# Substitutions in a minibinder against a BadM/Rrf2 family regulator

The target was a BadM/Rrf2 family transcriptional regulator from Actinomycetes, possibly a single domain of it: MRLSARTDYALRAVSELAAAPPGPVPAERIAAAQQIPRRFLDNILLQLRRAGLIHSMRGPEGGYWLARPAEEITLADVIGVIEGRPEFQEHGGYPGAAGPLAAVWAALREHEERLLAETTFAQIVAGR

The starting design was a 70-residue minibinder: MSFEESLEAFRKRAKNLDEDFIREFREMSPEKGFKFFYRLFKNNPKFRHLSKEEWKKIFEELYEELKKER

Structure prediction before any mutation:
Amino acid sequence: MRLSARTDYALRAVSELAAAPPGPVPAERIAAAQQIPRRFLDNILLQLRRAGLIHSMRGPEGGYWLARPAEEITLADVIGVIEGRPEFQEHGGYPGAAGPLAAVWAALREHEERLLAETTFAQIVAGR
Amino acid sequence: MSFEESLEAFRKRAKNLDEDFIREFREMSPEKGFKFFYRLFKNNPKFRHLSKEEWKKIFEELYEELKKER
């Protein structure tokens, strides 16, 4: 699986929020801790907020926090918000002797999808 | 800081909460809303002096105000 830079930054941002003590986390702190360019971070945080994964408060004491406990947010949740729901892509069959390749790719895709749906941000930050 | 000063300080901060949070907050039970409110502000240095009872009293006032707005 290849992650866009935007998706990678989003996963880093949510990891930082999952690890933080209670209370708003300023964008500057997220950007510094996870080495995320601010131009990407600001847009990513807005997208995550509109999707209901995080909340925000304005002002000098403001910032961001998870809308749900880290145990309830998966990698798939964040990737889905940033990438959008993948369009069903029919891989055309391979001709002749190459036919079995389609089954290999399907199995790999299914494993990836299951792993992403089962991995929570609580698990990610606990693995440190 | 007096109770009234603390309440006003919370009112100012509540105006800065995003619209989606306020909408969810209005639909929360008072118990869930209090837990969320407390976690959001408990580490703020301005409010560390408040007792648990003072937190509940402030929350009750703000909860009613936020349910009426927006």

The site on the target comprised strand residues His55, Ser56, Met57 and Trp65, helix residue Arg49, and loop residues Pro21 to Pro24, Arg58, Glu61 and Ala67. The binder approached it with its first three helices and adjoining loops. All structures here were computed, and every binding outcome is a prediction from the modelled interface, not a measurement.

## Round 1: A14M

Against the target, A14M made for a better predicted binder. Position 14, in the binder's first helix, had no persistent target contact as either alanine or methionine, so the contacts do not explain the gain. The larger side chain may have improved packing within the binder. This variant became the current lead.

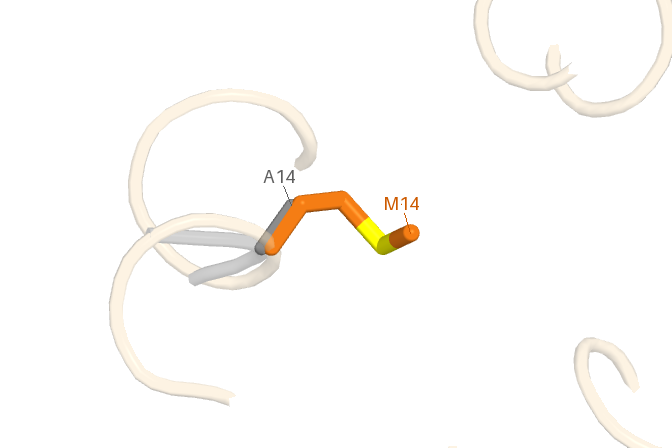
A14M, with the old side chain gray and the new one orange; target residues, blue in the close-ups, are too distant to appear here. These views use one predicted model apiece and draw its polar contacts as dashes; the text counts only contacts that most of the models share.

## Round 2: R13K

In the modelled complex, R13K was an affinity-reducing substitution. Arg13, in the binder's first helix, formed a salt bridge with target Glu61. Lysine kept it, and binder Leu40 gained contact with target Gly23, yet the lead remained ahead. Charge alone was apparently insufficient, perhaps because arginine's guanidinium offers a carboxylate better hydrogen-bonding geometry.

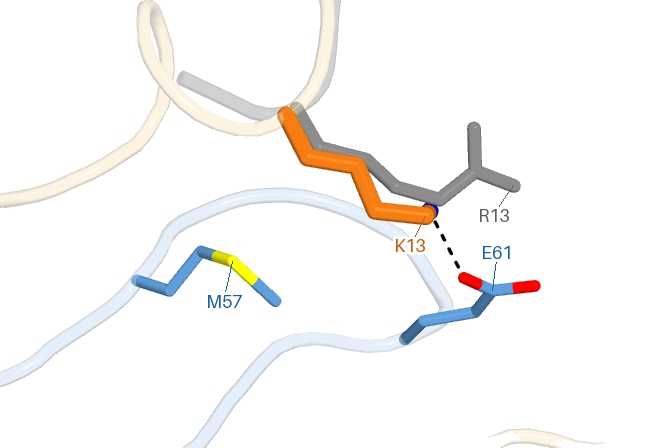
R13K with target Met57 and Glu61.

## Round 3: L17V

After L17V, the binder was predicted to hold the target about as tightly as the current lead did. Leu17, in the loop after the binder's first helix, lay against target Met57 and Trp65. Valine reached the same hydrophobic patch, suggesting that a slightly shorter branched side chain was enough. The lead kept leucine.

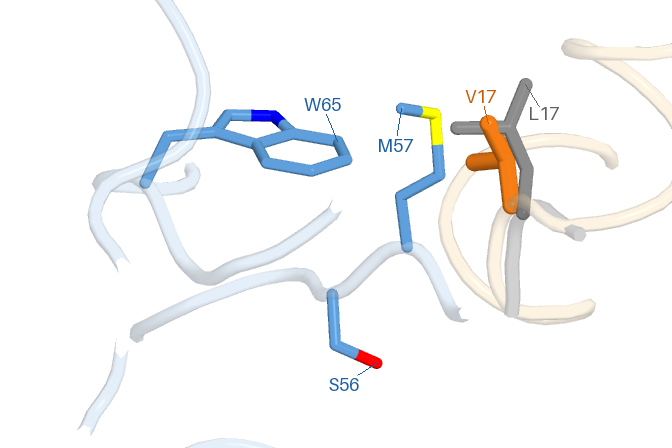
L17V with target Ser56, Met57 and Trp65.

## Round 4: D18W

For D18W, predicted binding was far lower. Binder loop residue Asp18 had rested against target Arg49 and His55 while hydrogen bonding to Ser56 through both side chain and backbone. With tryptophan, the binder could not be placed reliably. A bulky indole probably neither fitted this polar spot nor replaced the carboxylate's bonds, and it was dropped.

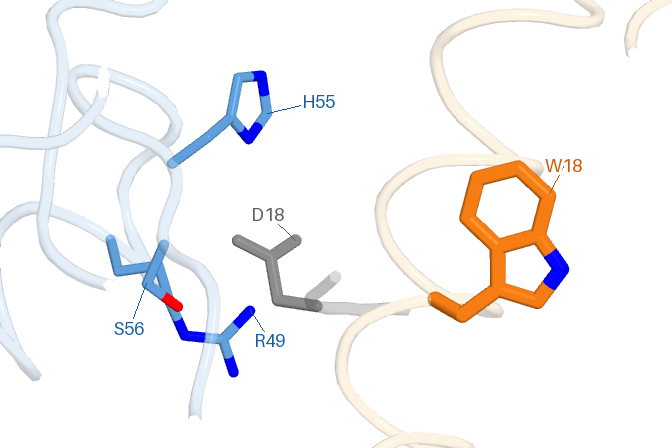
D18W, laid onto the earlier design's pose, with target Arg49, His55 and Ser56.

## Round 5: N44A

N44A made for a much worse predicted binder. Asn44, in the loop after the binder's third helix, had hydrogen bonded to target Glu61. Alanine's methyl group cannot do that, and the model gave no dependable complex. The amide may have both anchored the target's loop and shaped the binder's own, and it stayed in the lead.

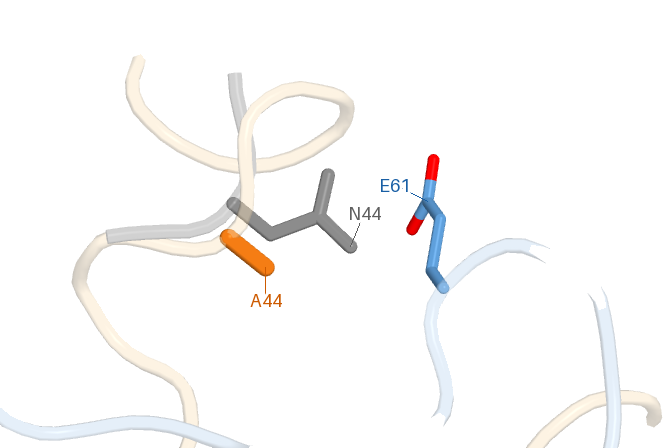
N44A with target Glu61.

## Round 6: L17P

L17P was computed to reduce affinity sharply. Where binder Leu17 had covered target Met57 and Trp65, proline left the binding mode unresolved. Since valine had been tolerated, the likely trouble was the backbone: proline lacks an amide hydrogen and could have distorted the loop between binder Asn16 and Asp18, both of which bonded to the target's main chain. The lead was unchanged.

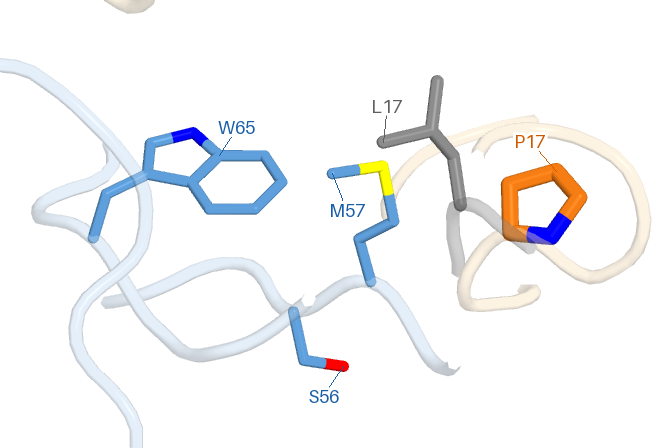
L17P with target Ser56, Met57 and Trp65.

## Round 7: R13L

After R13L, the binder was expected to hold the target more loosely than the current lead. Leucine exchanged binder Arg13's salt bridge for nonpolar contact with target Met57 and Glu61, presumably poor compensation beside a carboxylate. Neither charge alone nor hydrophobic bulk had matched arginine, which was retained.

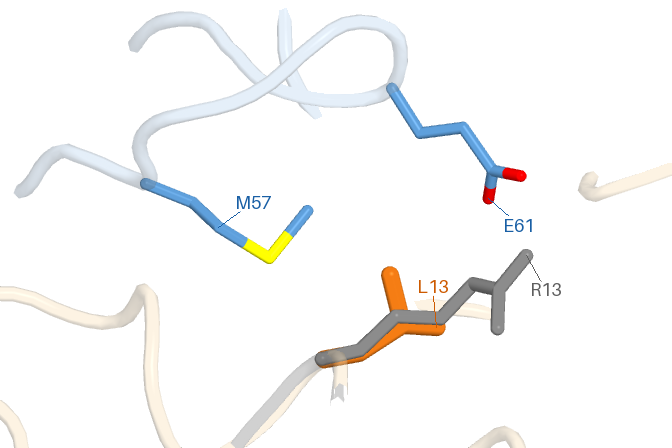
R13L with target Met57 and Glu61.

## Round 8: D20E, F36W and N43M

For D20E, F36W and N43M together, predicted binding was much lower. In the binder's second helix, Glu20 preserved aspartate's salt bridge with target Arg49, although binder Asp18 lost its contact with that arginine. In the third helix, Phe36 had only grazed target Ala67, whereas tryptophan reached Trp65, Ala67 and Arg68. In the following loop, Met43 touched target Pro22 but lacked asparagine's hydrogen bond to its backbone.

The added contact surface did not make a better design. No single substitution could be blamed from this round, and none was kept.

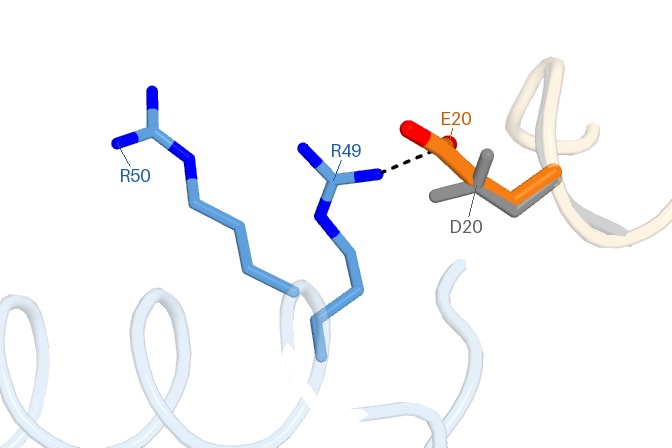
D20E with target Arg49 and Arg50.

## Round 9: R13M, L17A and E24K

R13M, L17A and E24K made for a far worse predicted binder. Binder Met13 traded the salt bridge for packing against target Met57 and Glu61. Binder Ala17 only brushed target Ser56 and Met57 and no longer reached Trp65. In the second helix, Lys24 bonded to the backbone of target Ala67, whereas glutamate had bonded to His55.

Elsewhere, binder Lys15 lost its bond to target Arg58, and binder Lys42 and Asn43 lost their contacts with target Pro22. New contacts, from binder Leu40 to target Gly23 and binder Lys46 to target Glu61, evidently did not compensate. The causes could not be separated, and the lead stood.

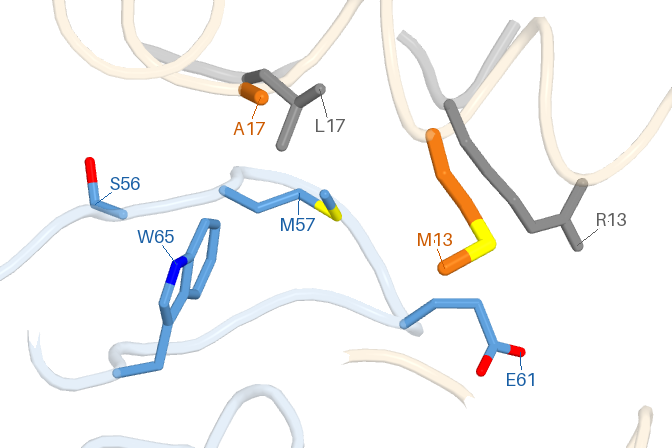
L17A and R13M with target Ser56, Met57, Glu61 and Trp65.

## Round 10: E24S

E24S was strongly affinity-reducing in the prediction. Binder Glu24 had hydrogen bonded to target His55, and with serine no credible binding arrangement emerged. Serine is polar but short and uncharged, which suggests that the histidine needed a partner with a carboxylate's character and glutamate's reach. Glu24 stayed.

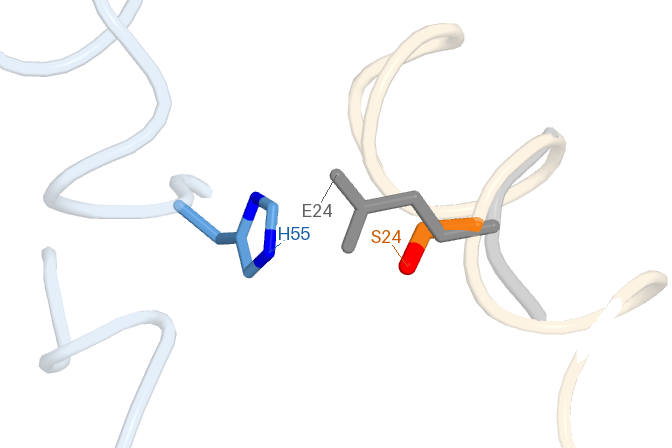
E24S with target His55.

## Round 11: N16D

After N16D, the modelled binder held the target more loosely than the current lead did. At the end of the binder's first helix, aspartate kept asparagine's packing and main-chain hydrogen bond with target Arg58. Binder Arg13, however, gave up its salt bridge to target Glu61, instead touching Met57 and bonding to the backbones of Arg58 and Pro60. An acid beside a target arginine looks attractive, but this one may have diverted the binder's own arginine. It was not adopted.

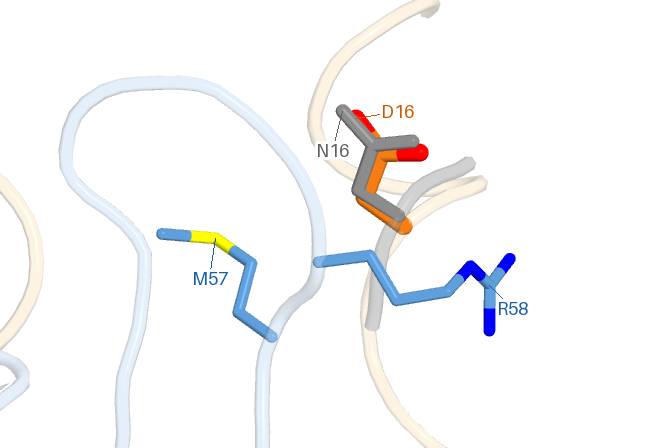
N16D with target Met57 and Arg58.

## Round 12: R39H

For R39H, predicted binding was essentially steady. Arg39, in the binder's third helix, lay against target Pro22 and shared a main-chain hydrogen bond with Gly23. Histidine kept the proline contact and lost the bond at no evident cost, so this position seemed to need neither arginine's length nor its full charge. The lead kept Arg39.

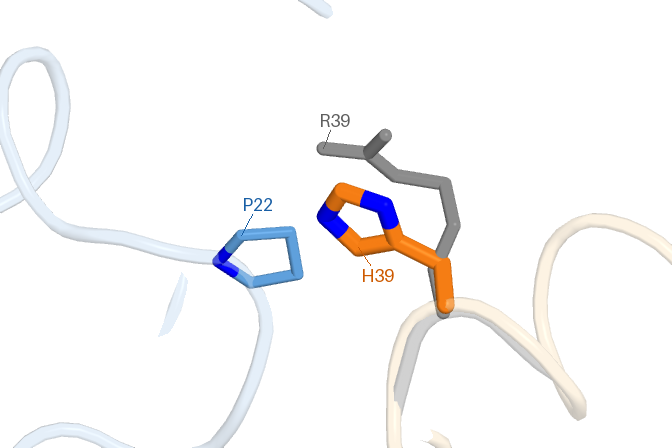
R39H with target Pro22.

## Round 13: D20E

On its own, D20E made for a much worse predicted binder. Binder Asp20 had formed a salt bridge with target Arg49, but with glutamate the model could not settle on a complex. The charge was the same, so the extra methylene was presumably hard to accommodate. This may also have contributed in round 8, although the bridge survived there. The lead did not change.

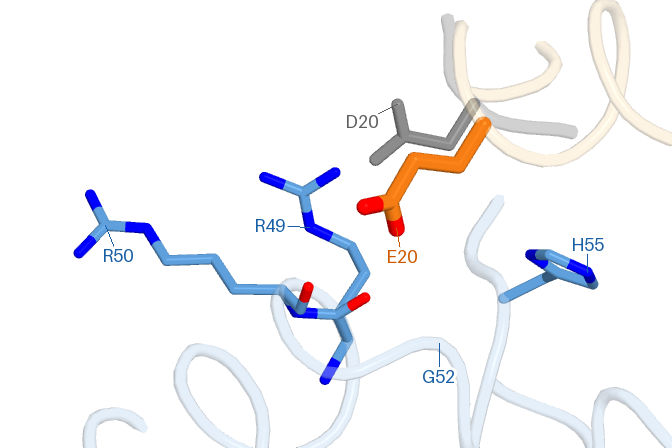
D20E with target Arg49, Arg50, Gly52 and His55.

## Round 14: D18E, L40F and F41M

D18E, L40F and F41M together were computed to reduce affinity greatly. Binder Asp18 had bonded to target Ser56, while in the binder's third helix Leu40 had met target Pro24 and Trp65, and Phe41 had met Met57. The variant had no trustworthy placement. A longer acid could have overshot the serine, or the reshaped hydrophobic pair could have fitted badly, but none of the three was isolated, and none was kept.

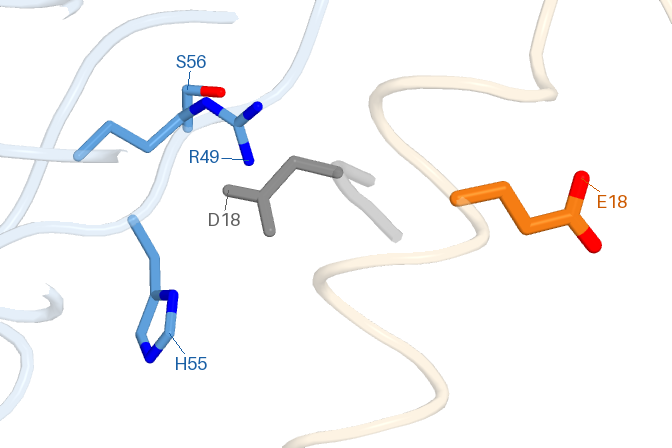
D18E, laid onto the earlier design's pose, with target Arg49, His55 and Ser56.

## Round 15: K42V

After K42V, the binder was predicted to hold the target more tightly than the current lead did. Lys42, in the loop after the binder's third helix, had leaned on target Pro22, which valine hardly reached. The contacts therefore do not account for the gain, though shedding a flexible, charged side chain beside a nonpolar ring may have helped. The new lead carried A14M and K42V.

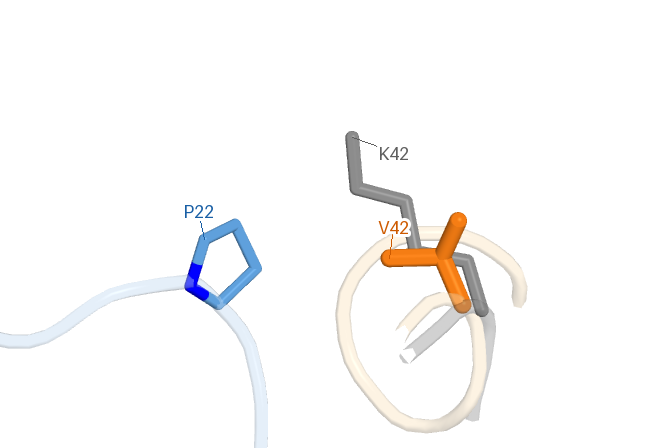
K42V with target Pro22.

## Round 16: F21P

For F21P, predicted binding was far lower. Phe21, in the binder's second helix, had nestled against target His55 and Trp65. Proline still touched both, but the binder shifted: its Asp18 lost contact with target His55 and a bond to the Ser56 backbone, and its Asp20 lost the bridge to target Arg49. Removing the aromatic ring and constraining the helix probably put these neighbours out of register. Phe21 stayed.

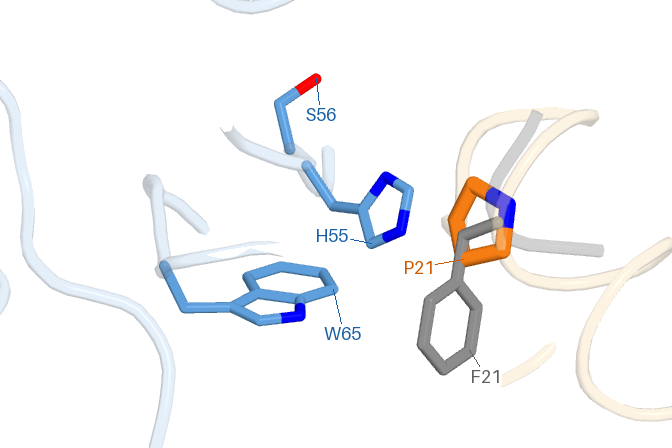
F21P with target His55, Ser56 and Trp65.

## Round 17: K15M, F21M and L40F

K15M, F21M and L40F made for a far worse predicted binder. Lys15, in the binder's first helix, had bonded through its backbone to target Arg58, and binder Phe21 and Leu40 had both contacted target Trp65. No convincing complex was obtained. Altering both partners of the tryptophan may have spoiled the fit, but the individual effects remained unknown. The lead was unchanged.

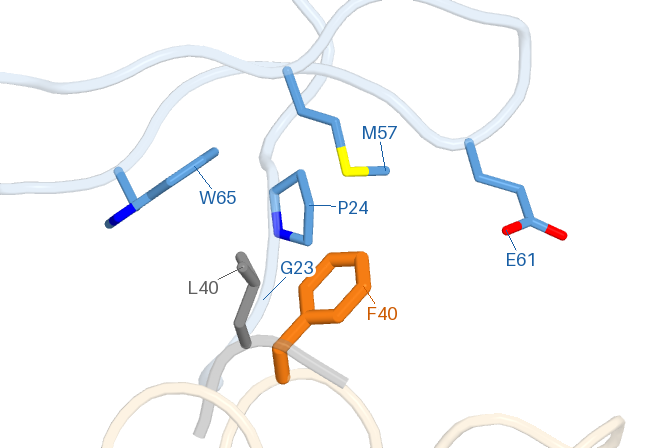
L40F, laid onto the earlier design's pose, with target Gly23, Pro24, Met57, Glu61 and Trp65.

## Round 18: K15S, L17V and D20G

In the modelled complex, K15S, L17V and D20G together were affinity-enhancing. Binder Ser15 kept the backbone bond to target Arg58, and binder Val17 still covered target Met57 and Trp65. Binder Gly20 gave up the salt bridge to target Arg49 and only skimmed His55, while binder Phe21 gained a backbone hydrogen bond to that histidine.

The salt bridge was thus dispensable in this combination. Glycine may have let the helix settle closer, which would also fit the poor showing of the longer glutamate. L17V alone had been neutral, but no single substitution could be credited. All three entered the lead.

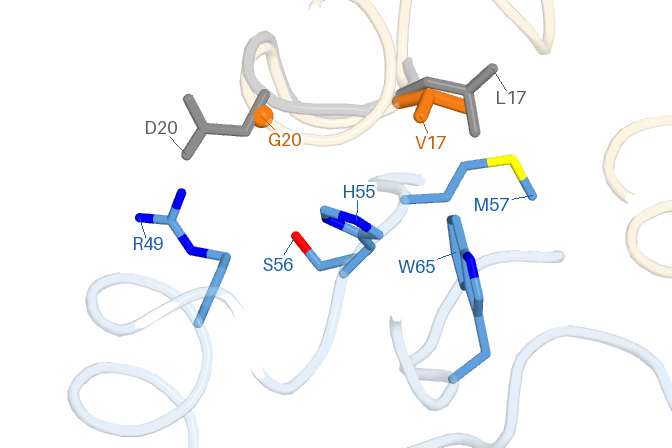
L17V and D20G with target Arg49, His55, Ser56, Met57 and Trp65.

## The resulting design

The best design carried A14M, K15S, L17V, D20G and K42V. It was predicted to bind far better than the starting design, through a confidently modelled interface.

Its sequence was: MSFEESLEAFRKRMSNVDEGFIREFREMSPEKGFKFFYRLFVNNPKFRHLSKEEWKKIFEELYEELKKER

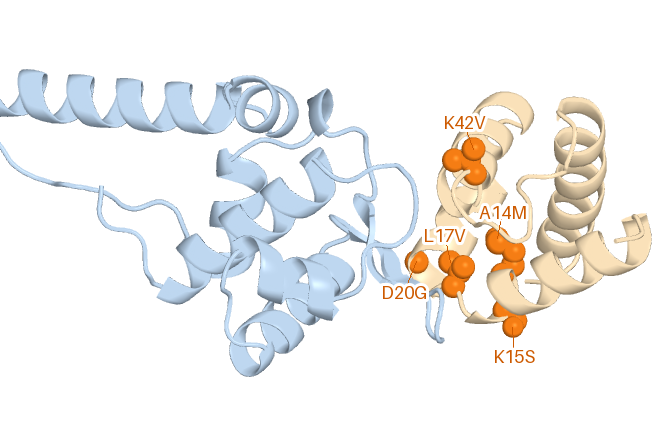
The final complex, with the target pale blue, the binder pale orange and the side chains that differ from the start as orange spheres.

## What this target wants from a binder

The predictions favored a hydrophobic centre ringed by precisely placed polar groups. At the centre, target Met57 and Trp65 were best served by leucine or valine at binder position 17 and phenylalanine at 21. Binder Leu40 and Phe41 completed the patch, though neither was varied alone.

Around it, the models favored binder Asp18 against target Ser56, binder Glu24 against target His55, and binder Arg13 and Asn44 against target Glu61. Binder positions 15 and 16 held target Arg58 largely through the backbone, with neutral asparagine preferred over aspartate at 16.

There was more freedom at the binder's edges, where methionine at 14 and valine at 42 improved predicted binding and histidine at 39 was tolerated. Serine at 15 and glycine at 20 were favored as part of a combination.

The predictions argued against proline at binder positions 17 and 21, a bulky ring at 18, a longer acid at 20, lysine or leucine at 13, and shortening the hydrogen-bonding side chains at 24 and 44.